Designing a nanobody against a bacterial DUF559 domain-containing protein

The starting nanobody lies against a helix of its target, a bacterial DUF559 domain-containing protein, with its CDR3 loop reaching a neighboring strand. All structures and outcomes here are computed rather than measured, so experiments could show different effects on binding.

Target: MSLSQSKKLRFIAKELCRELRKNSTHSERILWEIVRNRKLNGFKINRQFPIFYDLNGVENFFIADFYCHQKKLVIEIDGGYHQRQIDYDKIRTEIINSLGIKVIRFKNEEIENNLKDVLNKIKNELQYT

Starting design: QWQLVESGGGLVQAGGSLRLSCTASGFTVRIVLMGWYRQTAGNEREWVAFIARSGNTGYADSVKGRFTISRDNAKNTVYLQMNSLKPEDTAVYYCATEVIDSERFPDIREYWGQGTPVTVSS

Predicted starting complex, target first:
């Protein structure tokens, strides 16, 4: 991929992340208020964060709902993403795993109704590699 | 089924102006950017200018301050106003769209128009 194409890709990623942050779901806002500003045990957790990868010389990205780079941990809220379907197939899962990134997933209902357990699971992942 | 309709190319004297337009229609997937590339013989296509749905723009350094991209959201049409043209701007200009199938794990695909030649004479 040329330098010009890499700049374009990053422009697209930035625009999409801005849109996703602007149109946050209720569950995303609940979790964000708890994890932002290093409030969850001092870890830096970003929301709607682009993770770039190169596959056979072709650069691309995915957008994590929440991401802790220090622990290479992605936290996804299933059914809570921004009115868009995400087509998770085997190839996409293999790409995330090939980057050494672990994914944990929660339903909207778990975040809204069982937040203490959600946070305990997240803390476990952040404290144990 | 999809179409990219370009217009506005031609021959112009150095220091002159041209306005290119491009309309996208028939796309069944989400368009995230529209804009322009250009290509000279024997070289890769280079991006020139893009506009996102938000209205945010990006320009190649070689055209900043001279070219302006704008969008008519209702018509899915972008315009490239090219001012203070130089012989180095001579190229085939291609309309391009960037489309995605999802926001969180996008597979970004590019679609191209046929190209419109622009010649800037000394």
């Amino acid at each position: 991929m040329s330098l010009s194409q890499s700049k374009k890709l990053r422009f697209i990623a930035k625009e999409l992340c801005r849109e996703l942050r602007k149109n946050s779901t209720h569950s995303e806002r609940i979790l964000w208020e708890i994890v932002r500003n290093r409030k969850l045990n001092g870890f830096k957790i970003n929301r709607q964060f682009p993770i770039f990868y190169d596959l056979n010389g072709v650069e691309n990205f995915f957008i994590a709902d929440f991401y802790c780079h220090q622990k290479k941990l992605v936290i996804e809220i299933d059914g809570g993403y921004h009115q868009r379907q995400i087509d998770y197939d085997k190839i996409r899962t293999e790409i995330i795993n090939s980057l050494g990134i672990k994914v944990i997933r929660f339903k909207n209902e778990e975040i809204e109704n069982n937040l203490k357990d959600v946070l305990n699971k997240i803390k476990n992942e952040l404290q144990y590699t | 089924q999809w179409q990219l309709v370009e217009s506005g190319g031609g021959l112009v004297q150095a220091g002159g102006s041209l306005r290119l337009s491009c309309t996208a229609s028939g796309f069944t997937v989400r368009i995230v950017l529209m804009g322009w590339y250009r290509q000279t013989a024997g070289n890769e296509r280079e991006w020139v200018a893009f506009i996102a749905r938000s209205g945010n723009t990006g320009y190649a350094d070689s055209v900043k301050g001279r070219f302006t991209i704008s969008r008519d959201n209702a018509k899915n049409t972008v315009y490239l106003q090219m001012n203070s043209l130089k012989p180095e701007d001579t190229a085939v200009y291609y309309c391009a769209t960037e489309v995605i199938d999802s926001e969180r794990f996008p597979d970004i695909r590019e679609y191209w128009g046929q190209g419109t030649p622009v010649t800037v004479s000394s």

Numbering is sequential along each chain, not by an antibody scheme. Binder Leu33 covers target Phe11 and Ile12, while binder Glu98 and Glu110 form salt bridges with target Lys8. Binder Arg104 pairs with target Asp65, and binder Phe105 rests against target Phe62, Arg92 and Ile95.

Each mutant is compared with the template, the best design so far. Mutated residues belong to the binder, and their contact partners to the target.

1. Q: What happens with Leu33 to Tyr and Ser54 to Lys? Leu33 touches Phe11 and Ile12, and Ser54 hydrogen-bonds to Glu15. A: The pair is predicted to be very harmful. No reliable pose emerges, though tyrosine may be too bulky for this patch.

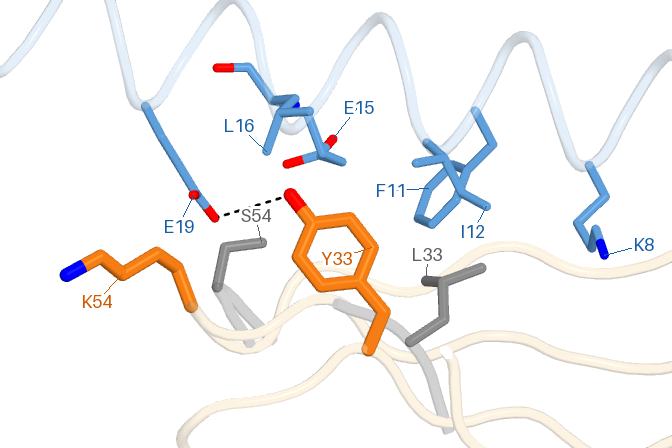
Leu33 to Tyr and Ser54 to Lys near target Phe11, Ile12 and Glu15, with old side chains gray, new ones orange and target residues blue. The close-ups each come from a single predicted structure, whose polar contacts are dashed; the description keeps to bonds found in a majority of the models.

2. Q: What about Pro106 to Tyr and Glu110 to Asp? Pro106 rests on Phe61, and Glu110 pairs with Lys8. A: These are predicted to weaken binding greatly. The binder's placement becomes uncertain, perhaps because proline holds CDR3 in shape.

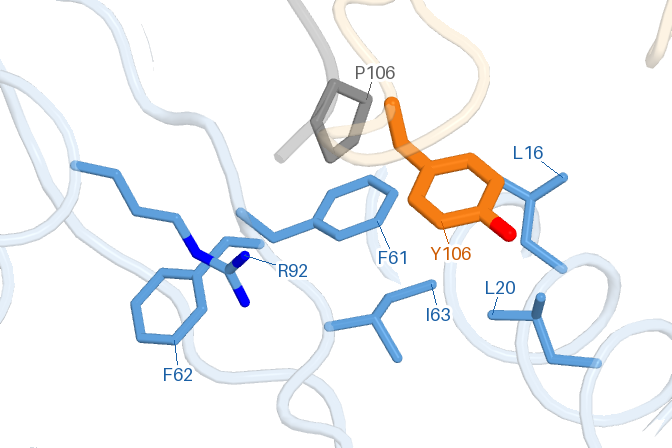
Pro106 to Tyr near target Phe61, Phe62 and Ile63.

3. Q: How do Glu98 to Asp and Arg104 to Lys fare? Glu98 contacts Lys8 and Ile12, while Arg104 pairs with Asp65 and bonds backbone to backbone with Ile63. A: Together they are predicted to strengthen binding, and both enter the template. Those contacts persist, and Lys104 adds contact with Leu20 and a salt bridge to Glu28, although binder Arg30 loses target Glu19. Shorter side chains may position the same charges better.

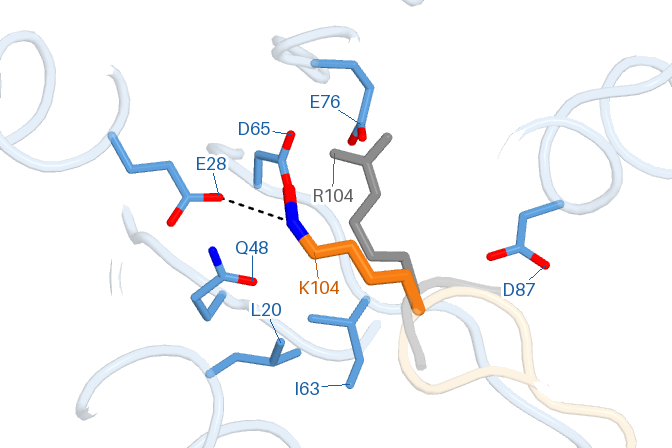
Arg104 to Lys near target Leu20, Glu28, Ile63 and Asp65.

4. Q: What follows from Arg30 to Gly and Pro106 to Thr? Arg30 now lacks a lasting partner, while Pro106 touches Phe61 and makes a backbone hydrogen bond with Asn60. A: The mutations are predicted to be very harmful. No dependable pose is found, possibly because both loosen their loops.

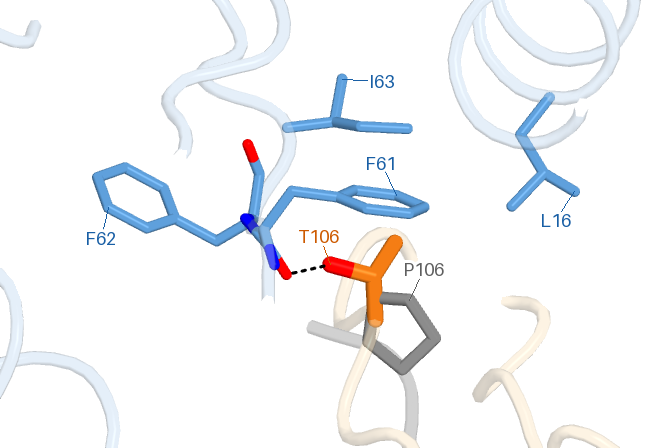
Pro106 to Thr near target Leu16, Phe61 and Phe62.

5. Q: What do Leu33 to Asp and Ser102 to Gly do? Leu33 lies against Lys8, Phe11 and Ile12, and Ser102 has no consistent contact. A: They are predicted to weaken binding sharply. Neither new residue holds the target, the binder shifts, and its Val32 leaves target Ile12 and Leu16. A charge probably suits this hydrophobic patch poorly.

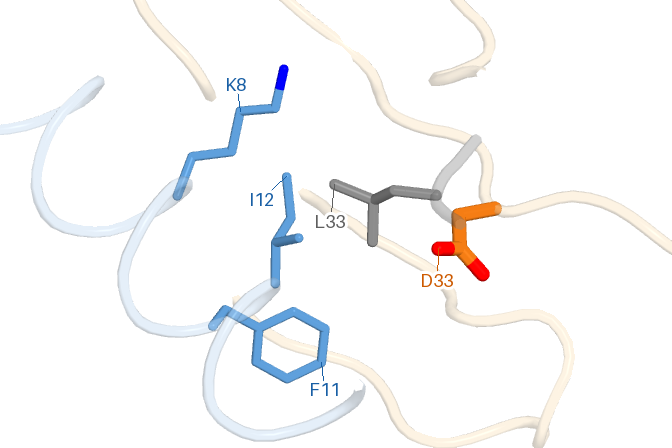
Leu33 to Asp near target Lys8, Phe11 and Ile12.

6. Q: What about Arg30 to Gly with Lys104 to Arg? Arg30 has no stable partner, and Lys104 contacts Leu20, Glu28, Ile63 and Asp65. A: This combination is predicted to be very harmful, leaving the pose unresolved. The starting design accommodates Arg104, so glycine may be unsettling CDR1, but its effect is not isolated.

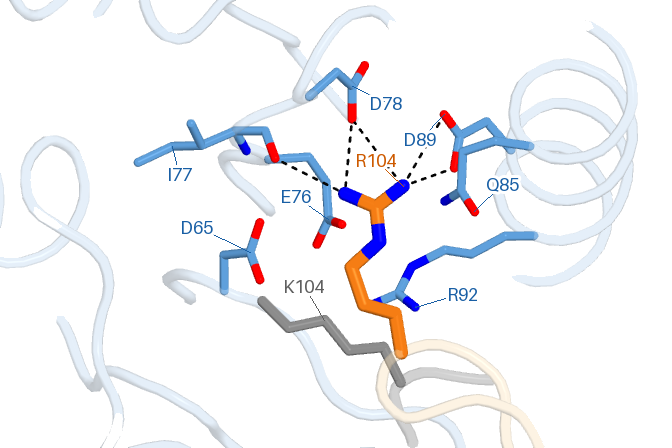
Lys104 to Arg near target Asp65, Glu76 and Asp78.

7. Q: How do Lys104 to Trp and Phe105 to Arg fare? Lys104 pairs with Glu28 and Asp65, and Phe105 touches target Tyr53, Phe62 and Arg92. A: They are predicted to weaken binding greatly, with no clear pose. Plausibly, tryptophan cannot replace the salt bridges, and arginine is repelled by Arg92.

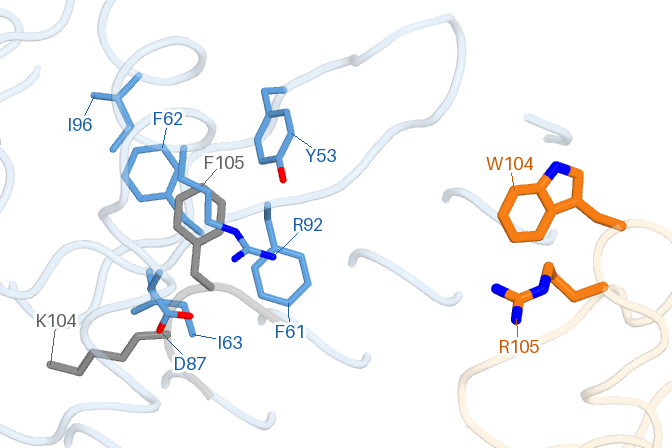
Lys104 to Trp and Phe105 to Arg, laid onto the template's pose near target Tyr53, Phe62 and Arg92.

8. Q: What happens with Asn56 to Asp and Glu110 to Asp? Asn56 hydrogen-bonds to Glu15, and Glu110 pairs with Lys8. A: The pair is predicted to be harmful. Asp56 trades Glu15 for contact with Phe11 and a salt bridge to Arg18, while Asp110 only grazes Lys8. Repulsion from Glu15 and the shorter reach at 110 may outweigh the gains.

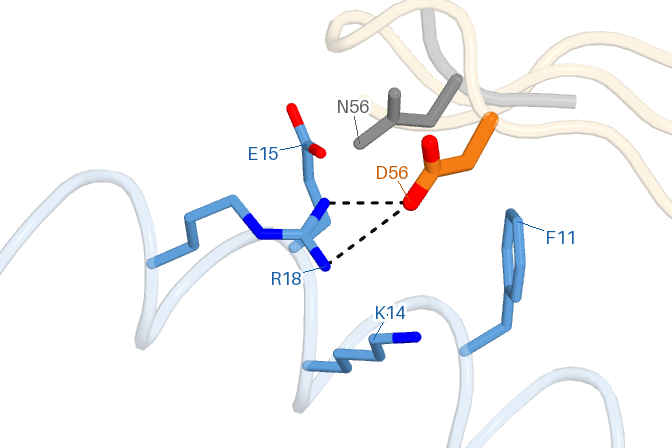
Asn56 to Asp near target Phe11, Glu15 and Arg18.

9. Q: What do Glu103 to Leu and Phe105 to Lys do? Glu103 sits near the like-charged Glu19, and Phe105 touches target Tyr53, Phe62 and Arg92. A: Together they are predicted to be very harmful. Leu103 meets Glu19 and Leu20, but Lys105 touches only Tyr88, and binder Lys104 loses its backbone bond to Ile63. Losing the aromatic packing probably costs more than removing the repulsion gains.

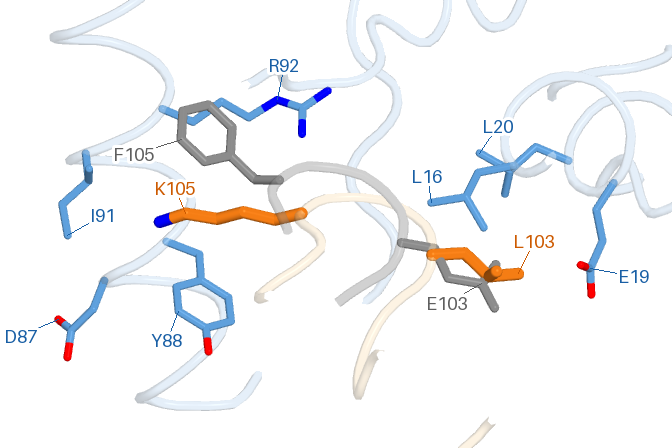
Glu103 to Leu and Phe105 to Lys near target Glu19, Leu20 and Tyr88.

10. Q: What about Asp107 to Pro and Glu110 to Asp? Asp107 has no regular partner, and Glu110 pairs with Lys8. A: These are predicted to weaken binding severely. Without a trustworthy pose, contacts cannot explain why, though proline may distort CDR3 and aspartate may fall short of Lys8.

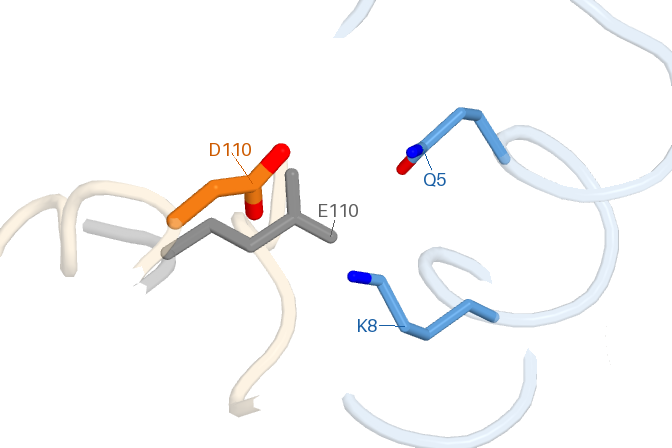
Glu110 to Asp, laid onto the template's pose near target Gln5 and Lys8.

11. Q: What follows from Arg53 to Gly and Phe105 to Trp? Binder Arg53 pairs with Glu19, and Phe105 touches target Tyr53, Phe62 and Arg92. A: The mutations are predicted to be helpful, and this mutant becomes the template. Trp105 keeps those partners and adds Ile95 and Ile96. Gly53 makes no lasting contact, but binder Arg30 regains Glu19. The larger ring likely fills the hydrophobic site better.

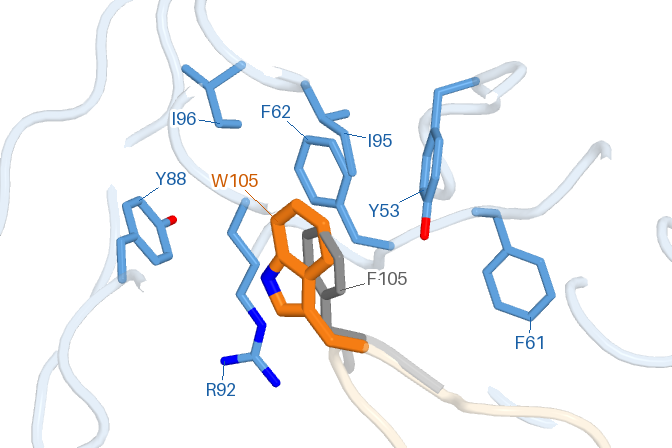
Phe105 to Trp near target Tyr53, Phe62, Ile95 and Ile96.

12. Q: How do Lys104 to Met and Trp105 to Met fare? Lys104 now contacts Leu20, Gln48, Ile63 and Asp65, while Trp105 spans target Tyr53, Phe62, Arg92, Ile95 and Ile96. A: They are predicted to be very harmful. Met104 exchanges its position's contacts for a backbone hydrogen bond with Arg92, and Met105 gains Tyr88 but loses Ile96. The missing charge and missing ring may both matter.

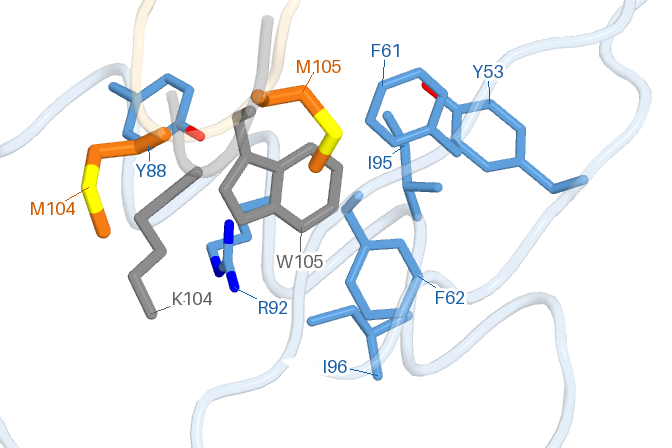
Lys104 to Met and Trp105 to Met near target Phe62, Tyr88 and Arg92.

13. Q: What happens with Leu33 to Ile and Asp98 to Glu? Both old residues touch Lys8 and Ile12, and Leu33 also meets Phe11. A: The pair is predicted to weaken binding. The partners are unchanged, so contacts do not explain the result.

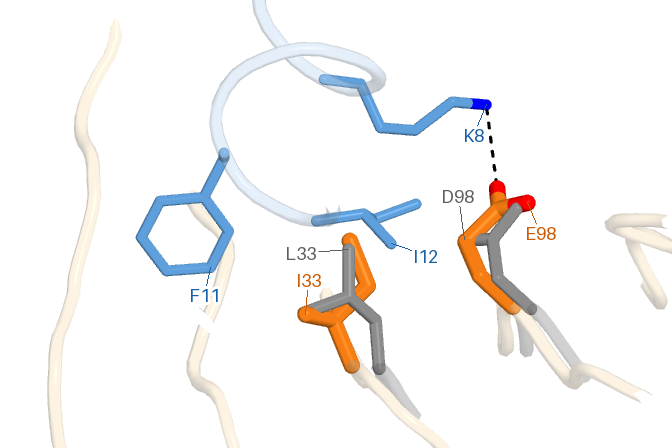
Leu33 to Ile and Asp98 to Glu near target Lys8, Phe11 and Ile12.

14. Q: What do Ser54 to Tyr and Ile108 to Phe do? Ser54 hydrogen-bonds to Glu15, and Ile108 touches Ile12 and Phe61. A: This combination is predicted to be very harmful. Tyr54 leans on Glu15 without the hydrogen bond, while Phe108 adds Leu9 and Asn60. The lost bond or crowding may outweigh the extra contact.

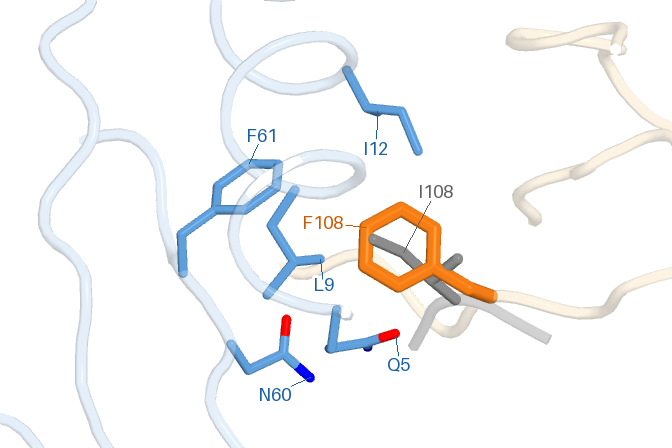
Ile108 to Phe near target Leu9, Ile12, Asn60 and Phe61.

15. Q: What about Asp98 to Glu and Trp105 to Phe? Asp98 contacts Lys8 and Ile12, and Trp105's partners include Phe62, Ile95 and Ile96. A: These are predicted to be harmful. Glu98 keeps the same partners, but Phe105 misses Ile96, suggesting that ring size matters.

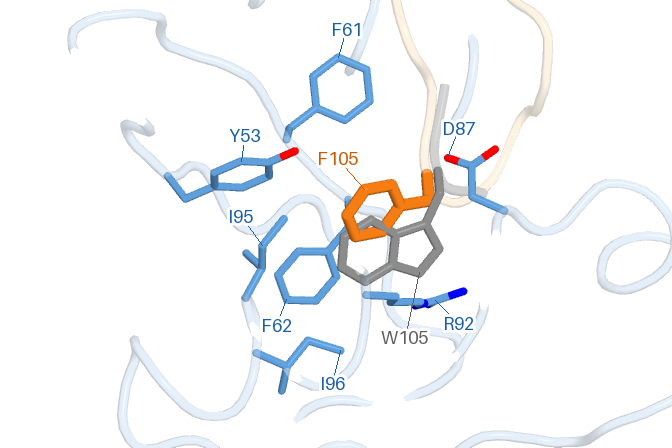
Trp105 to Phe near target Phe62, Ile95 and Ile96.

16. Q: How do Lys104 to Arg and Trp105 to Phe fare? Lys104 contacts Leu20, Gln48, Ile63 and Asp65, while Trp105 reaches from Phe62 to Ile96. A: They are predicted to weaken binding. Arg104 gains Glu76 and Arg92 but loses Leu20 and Gln48, and Phe105 again misses Ile96. Poorer packing at either position could be responsible.

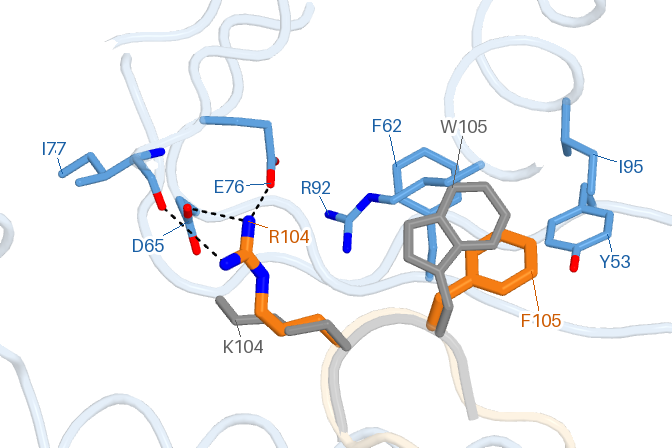
Lys104 to Arg and Trp105 to Phe near target Phe62, Asp65, Glu76 and Arg92.

The best design is mutant 11, carrying Arg53 to Gly, Glu98 to Asp, Arg104 to Lys and Phe105 to Trp. Together these are predicted to strengthen binding greatly over the start.

Final design: QWQLVESGGGLVQAGGSLRLSCTASGFTVRIVLMGWYRQTAGNEREWVAFIAGSGNTGYADSVKGRFTISRDNAKNTVYLQMNSLKPEDTAVYYCATDVIDSEKWPDIREYWGQGTPVTVSS

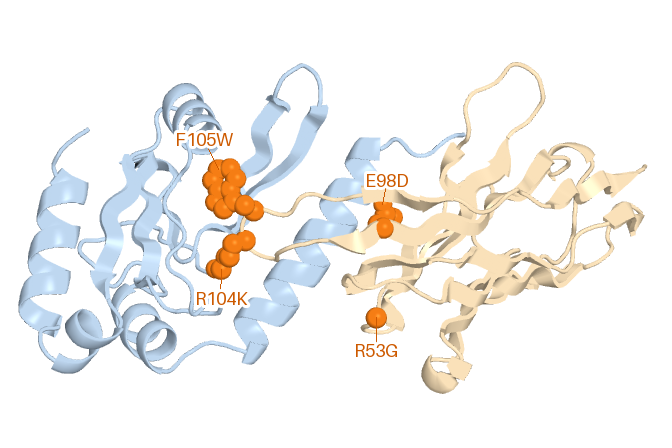
The final complex, with the target pale blue, the binder pale orange and side chains that differ from the start as orange spheres.

Because the mutations come in pairs, each position's preference is an inference. In CDR3, the predictions favor lysine at binder position 104, facing target Asp65 with its backbone bonded to target Ile63. They also favor a large aromatic, tryptophan, at 105, reaching target Ile95 and Ile96. Binder Pro106 and Ile108 appear best kept against target Phe61.

Along the helix, the predictions favor binder Leu33 on target Phe11 and Ile12, and the binder's acidic Asp98 and Glu110 around target Lys8. Small hydrogen-bond donors at binder positions 54 and 56 appear to suit target Glu15, as binder Arg30 suits target Glu19. The predictions disfavor charge at binder positions 33 and 105, losing the charge at 104, bulky rings at 33, 54 and 108, glycine at 30, and a shorter acid at 110.